# Changes to a nanobody against a LuxR family regulator

This site on a LuxR family transcriptional regulator from Actinomycetes poses a mixed chemical problem: a binder must cover nonpolar side chains while accommodating charged arginines and exposed backbone across helices and loops. All structures and binding effects described here are computed estimates that await experimental testing.

Target sequence: MTTPPTAPLLSRQDLTLLSLIAGGLQLDVVARRLGVSERTLRRRVRRVCDRIGVIAPIEAVVWAVRRGLI

Starting nanobody: QVQLVETGGGLVQAGGSLRLSCAASGRTFSTYNMAWFRQAPGTEREFVALILSSGSTYYADSVKGRFVISRDNDKNMAYLQMNSLKSEDTAIYYCGAVRYLVRDYYYDPETYAYWGQGTQVTVSS

Predicted starting complex, target first:
């Protein structure tokens, strides 16, 4: 059984990640703020991009800004 | 790279007023969204007020009508004017900053990029 489509595509943590990246923080700094390894953070970024159908992290930031999420 | 320093805390009697200041270092202050949070002993850091880079303001229900957040972009300052203080307002007050606000989660301290060290406000009855 699949989850209903009304669930948000990106979580609070995903949006926080994009917000911090958009503000110019380096990935190692973002990883530290979120309590994860940089490798884990890069995996989350890729998953975010895949989920919304983009390739590069900057495209995910633009996607979120255009929708007023960040 | 923004450093934030809060000042203006102290001891004040219930019904009194106090003005907190948050000095920000660095260029581009005008592009940041600025918030005040507070934390009483044994509690989580809770949202108090937010002023957007645009100047729009938002308040927690518990302080609405009593507190006023403002900013001065020329001086790199954010302020919290606290009026009609109550004992429940006793806490360490922190200013926070973020360039790109997570709109639906602005109450959540994890969504802010920079924090000051805090200033104690104590309201006696």
């Amino acid at each position: 059984m699949t989850t209903p489509p009304t669930a948000p595509l990106l979580s609070r943590q995903d949006l926080t990640l994009l917000s911090l990246i958009a503000g110019g923080l380096q990935l190692d700094v973002v990883a530290r703020r979120l309590g994860v390894s940089e490798r884990t953070l890069r995996r989350r970024v890729r998953r975010v991009c895949d989920r919304i159908g983009v390739i590069a992290p900057i495209e995910a930031v633009v996607w979120a800004v255009r929708r007023g999420l960040i | 790279q923004v450093q934030l320093v809060e000042t203006g805390g102290g001891l004040v009697q219930a019904g009194g007023s106090l003005r907190l200041s948050c000095a920000a270092s660095g260029r581009t202050f005008s592009t940041y969204n600025m918030a005040w949070f507070r934390q009483a002993p044994g509690t989580e850091r809770e949202f108090v007020a937010l002023i957007l880079s645009s100047g729009s303001t938002y308040y927690a229900d518990s302080v609405k009508g009593r507190f006023v957040i403002s900013r001065d972009n020329d001086k790199n300052m954010a302020y919290l004017q606290m009026n009609s203080l109550k004992s429940e307002d006793t806490a360490i007050y922190y200013c926070g900053a973020v360039r790109y606000l997570v709109r639906d989660y602005y109450y959540d301290p994890e969504t802010y990029a920079y924090w000051g060290q805090g200033t104690q406000v104590t309201v006696s009855s």

Numbering is sequential along each chain. The nanobody starts by engaging the site through its CDR3 loop, and each variant is compared with the baseline, the best design so far.

## P109E

P109E is expected to make no real difference, so the baseline stands. Neither proline nor glutamate at this CDR3 position contacts the target steadily, and binder Tyr100 loses its packing against target Ser19 at no evident cost.

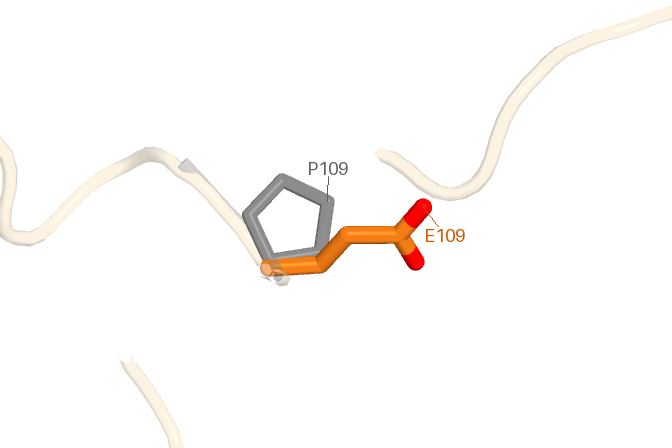
P109E has no target residue near enough to draw; close-ups show old side chains in gray, new ones in orange and target residues in blue. These views use one predicted model apiece and draw its polar contacts as dashes; the discussion ignores those that don't recur across predictions.

## V102L

V102L is expected to hurt greatly. Binder Val102 rests against target Leu15, whereas the leucine variant has no reliable binding pose. Both side chains are nonpolar, which suggests a problem of size or shape.

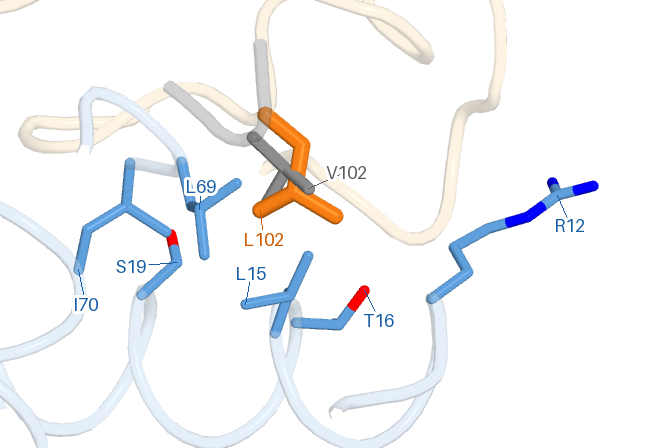
V102L is shown with target Arg12, Leu15, Thr16 and Ser19.

## L101Q + V102Y + D108R

Together, L101Q + V102Y + D108R are expected to hurt severely. In the baseline, binder Leu101 grazes target Leu69 and Ile70, Val102 meets target Leu15, and Asp108 forms a salt bridge with target Arg12. The variant cannot be placed confidently, and added polarity, added bulk or charge reversal could each be responsible.

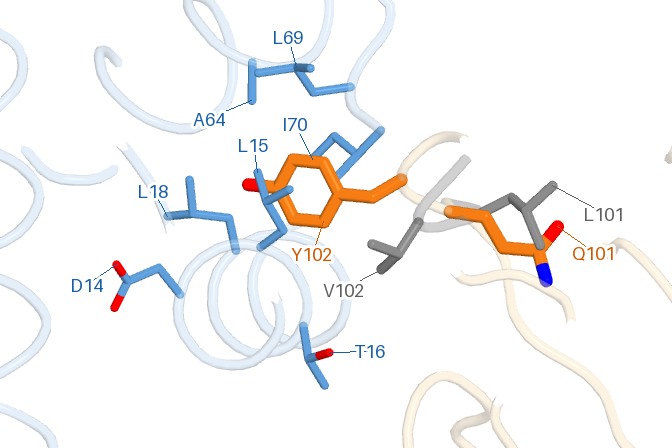
V102Y and L101Q are overlaid on the baseline pose near target Leu15, Leu69 and Ile70.

## D108R

Alone, D108R is also expected to hurt greatly. It replaces the negative partner of target Arg12 with another positive group, and no dependable pose remains. Losing the salt bridge and introducing repulsion is a likely explanation.

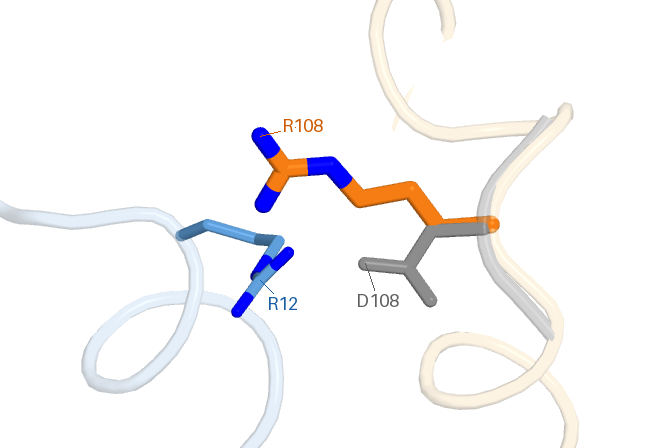
D108R is overlaid on the baseline pose beside target Arg12.

## Y100W + V102L + Y105W

Y100W + V102L + Y105W is expected to hurt badly. Binder Tyr100 covers target Ser19, Ala22, Gly23 and Ile70, Val102 meets target Leu15, and Tyr105 lies against target Arg12. With all three enlarged, the pose is uncertain. Since V102L is damaging alone, the tryptophans cannot be judged.

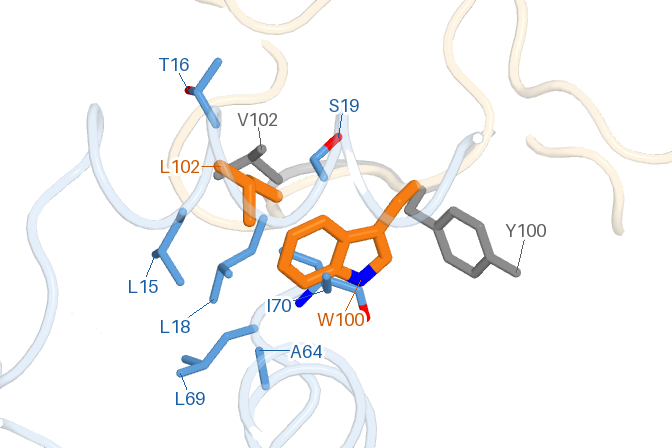
Y100W and V102L are overlaid on the baseline pose near target Leu15, Ser19 and Ile70.

## T31R + Y100F + Y107D

T31R + Y100F + Y107D is expected to help and becomes the baseline. Binder Phe100 keeps the tyrosine's packing and its backbone hydrogen bond to target Ser19, and also reaches target Val65. Removing the hydroxyl plausibly suits this nonpolar patch.

Binder positions 31, in CDR1, and 107, in CDR3, make no steady contact before or after. Elsewhere, binder Tyr114 gains packing against target Leu25, while Asp108 loses packing against target Arg12 but keeps the salt bridge. No single change can be credited.

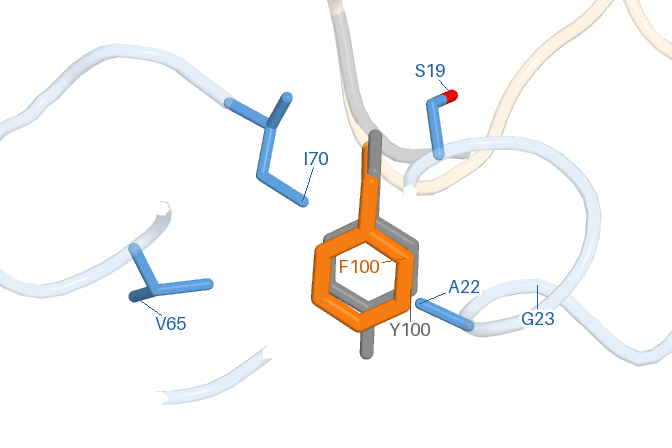
Y100F is shown with target Ser19, Ala22, Gly23, Val65 and Ile70.

## T111E

T111E is expected to hurt sharply. Binder Thr111 sits against target Thr16, and with glutamate no convincing pose emerges. A longer, charged side chain may fit poorly so close to the helix.

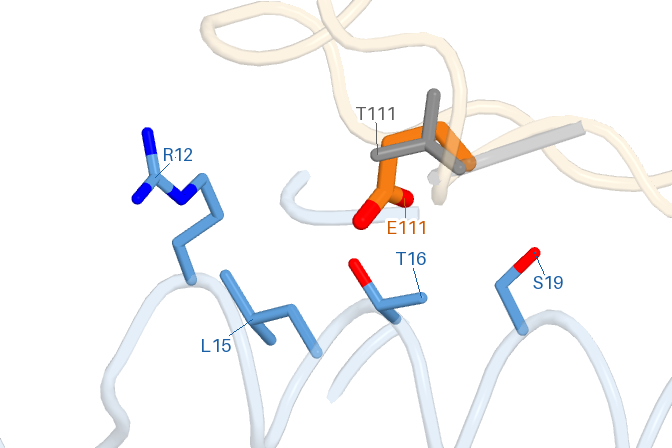
T111E is overlaid on the baseline pose near target Arg12, Leu15, Thr16 and Ser19.

## V98N + R99F

The pair V98N + R99F is expected to help, and both changes are carried forward. Binder Val98 only brushes target Ser19, whereas the Asn98 amide hydrogen-bonds to its backbone. Binder Phe99 packs against target Gly23, which Arg99 scarcely reaches in the baseline. Glycine lacks a side chain and may leave room for a flat ring.

The neighbors adjust too. Binder Val102 gains contact with target Thr16, Arg103 with target Gly68, and Thr111 hydrogen-bonds to target Ser19. Binder Phe100 gives up its hydrogen bond to Ser19 and its packing against Ser19 and Gly23. The benefit may reflect this whole rearrangement.

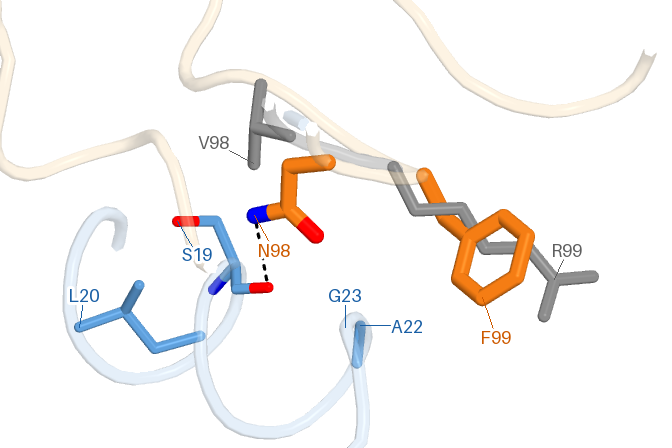
V98N and R99F are shown with target Ser19, Leu20, Ala22 and Gly23.

## N98E + D108Y + E110N

N98E + D108Y + E110N is expected to hurt greatly. It removes the binder amide bonded to target Ser19 and the charge paired with target Arg12, and the pose becomes unreliable. Either loss could matter. Binder Glu110, initially salt-bridged to Arg12, only skims target Thr16, Leu20 and Leu34 in this baseline.

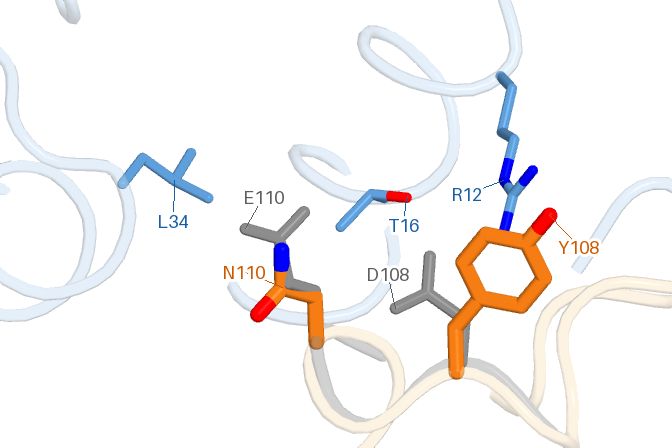
E110N and D108Y are overlaid on the baseline pose near target Arg12, Thr16 and Leu34.

## V102S + Y105F + Y112R

Combining V102S + Y105F + Y112R is expected to hurt severely. Binder Val102 packs against target Leu15 and Thr16, Tyr105 leans on target Arg12, and the Tyr112 backbone hydrogen-bonds to target Arg33. The variant has no trustworthy pose. Serine may be too small and polar to replace valine, but its effect is not isolated.

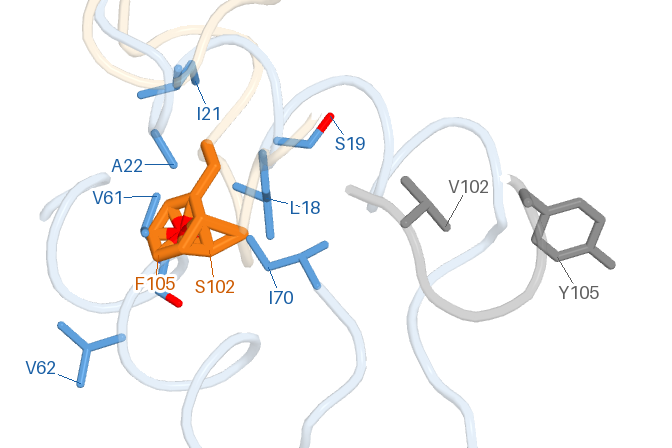
V102S and Y105F are overlaid on the baseline pose near target Leu18, Ser19, Ala22 and Ile70.

## Y112T

By itself, Y112T is expected to hurt greatly, leaving the pose unresolved. Binder Tyr112 bonds to target Arg33 through backbone atoms that threonine also has, so the contacts do not explain the result. The ring may support the shape of CDR3.

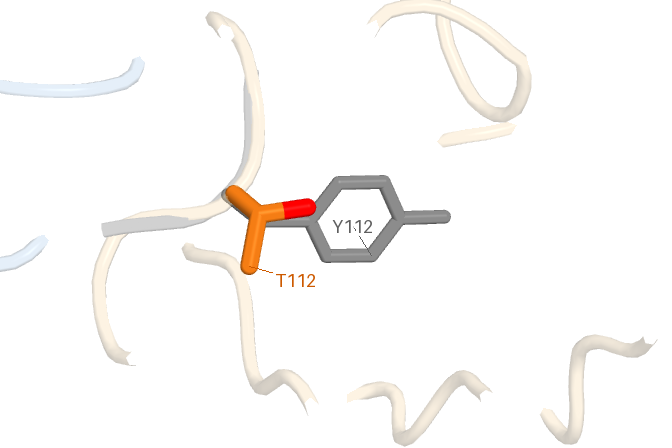
Y112T is overlaid on the baseline pose, with no target residue near enough to draw.

## R31K

Little change is expected from R31K, and Arg31 is retained. Both CDR1 side chains are positive, and neither touches the target consistently.

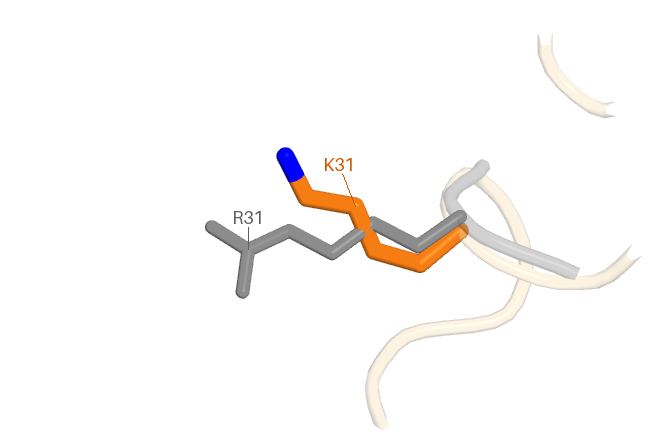
R31K is shown with no target residue within drawing range.

## F99L + Y105N + Y112D

F99L + Y105N + Y112D is expected to hurt badly. It strips aromatic rings from the binder residues that meet target Gly23, Arg12 and Arg33, respectively, and no reliable pose results. Given the Y112T result, losing Tyr112 might be enough to explain this.

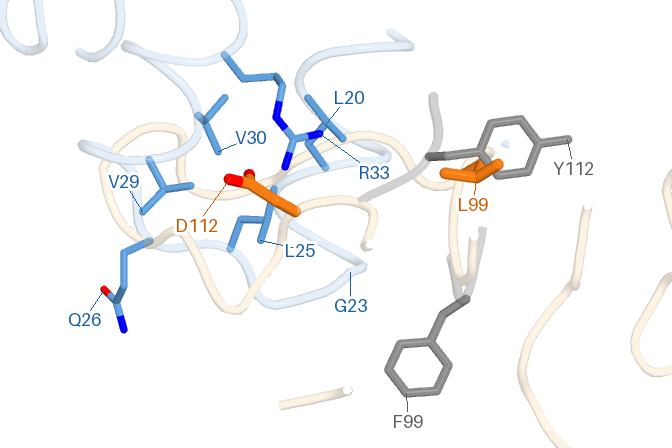
F99L and Y112D are overlaid on the baseline pose near target Gly23, Leu25 and Arg33.

## R103S + Y114M

Together, R103S + Y114M are expected to hurt greatly. Binder Arg103 packs against target Gly68 and Leu69, hydrogen-bonds to the Gly68 backbone, and pairs backbone to backbone with Leu69. Binder Tyr114 covers target Gly23 and Leu25 and hydrogen-bonds to the Gly23 backbone. The variant cannot be positioned reliably, perhaps because serine lacks arginine's reach and methionine lacks tyrosine's ring and hydroxyl.

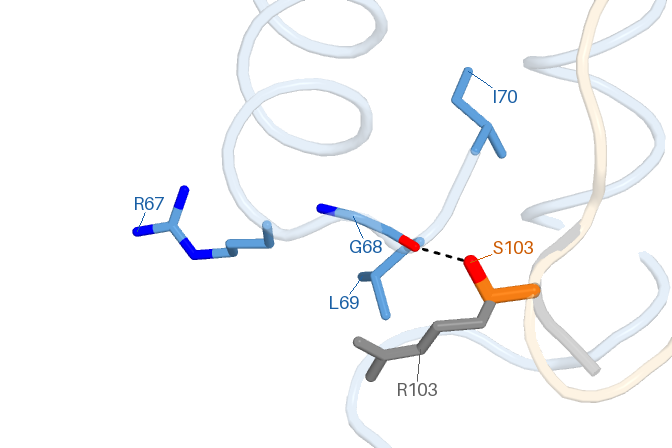
R103S is shown with target Arg67, Gly68, Leu69 and Ile70.

## L101M

L101M is expected to hurt severely. Either binder side chain only grazes target Leu69 and Ile70, so the effect appears indirect. Binder Asn98 and Thr111 lose their hydrogen bonds to target Ser19, and Val102 leaves target Thr16, while Phe100 regains its earlier contacts with target Ser19 and Gly23. This undoes much of the rearrangement seen with V98N + R99F.

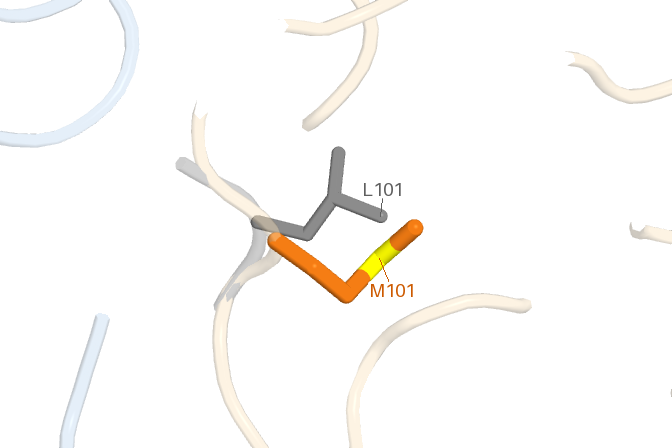
L101M is shown with no target residue close enough to include.

## E110L

E110L is expected to help and is kept. Binder Glu110 makes only glancing contact with target Thr16, Leu20 and Leu34, whereas Leu110 packs against Leu34. Leucine probably suits this largely nonpolar surface better than a carboxylate, which is costly to remove from water.

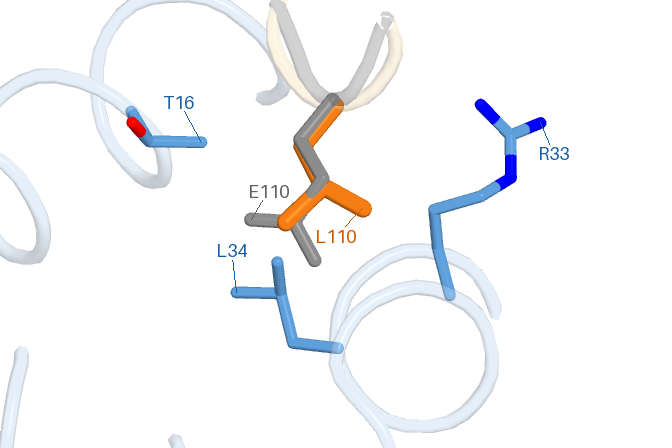
E110L is shown with target Thr16, Arg33 and Leu34.

## T31R + V98N + R99F + Y100F + Y107D + E110L

The best design overall carries these six changes. Together they are expected to help greatly relative to the start, and the interface is predicted with confidence.

Final nanobody: QVQLVETGGGLVQAGGSLRLSCAASGRTFSRYNMAWFRQAPGTEREFVALILSSGSTYYADSVKGRFVISRDNDKNMAYLQMNSLKSEDTAIYYCGANFFLVRDYYDDPLTYAYWGQGTQVTVSS

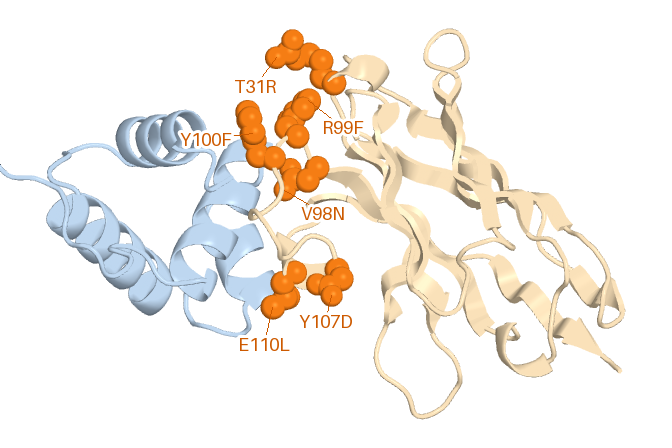
The final complex shows the target in pale blue and the binder in pale orange, with changed side chains as orange spheres.

## What the predictions favor

CDR3 carries the predicted interface. For packing, the predictions favor Phe99 against target Gly23, Phe100 against target Ala22, Val65 and Ile70, compact Val102 against target Leu15 and Thr16, and nonpolar Leu110 against target Leu34.

They also favor negative Asp108 and aromatic Tyr105 beside target Arg12, and small, polar Asn98 and Thr111 at target Ser19. Binder Arg103 and Tyr114 meet the loops around target Leu69 and Leu25, while the backbones of Tyr112 and Ala113 bond to target Arg33. Several of these preferences rest on combined changes.

The clearest things to avoid in the binder are a larger side chain at 102, positive charge at 108 and glutamate at 111. The predictions also favor keeping Leu101 and Tyr112, whose side chains seem to matter despite little direct contact with the target.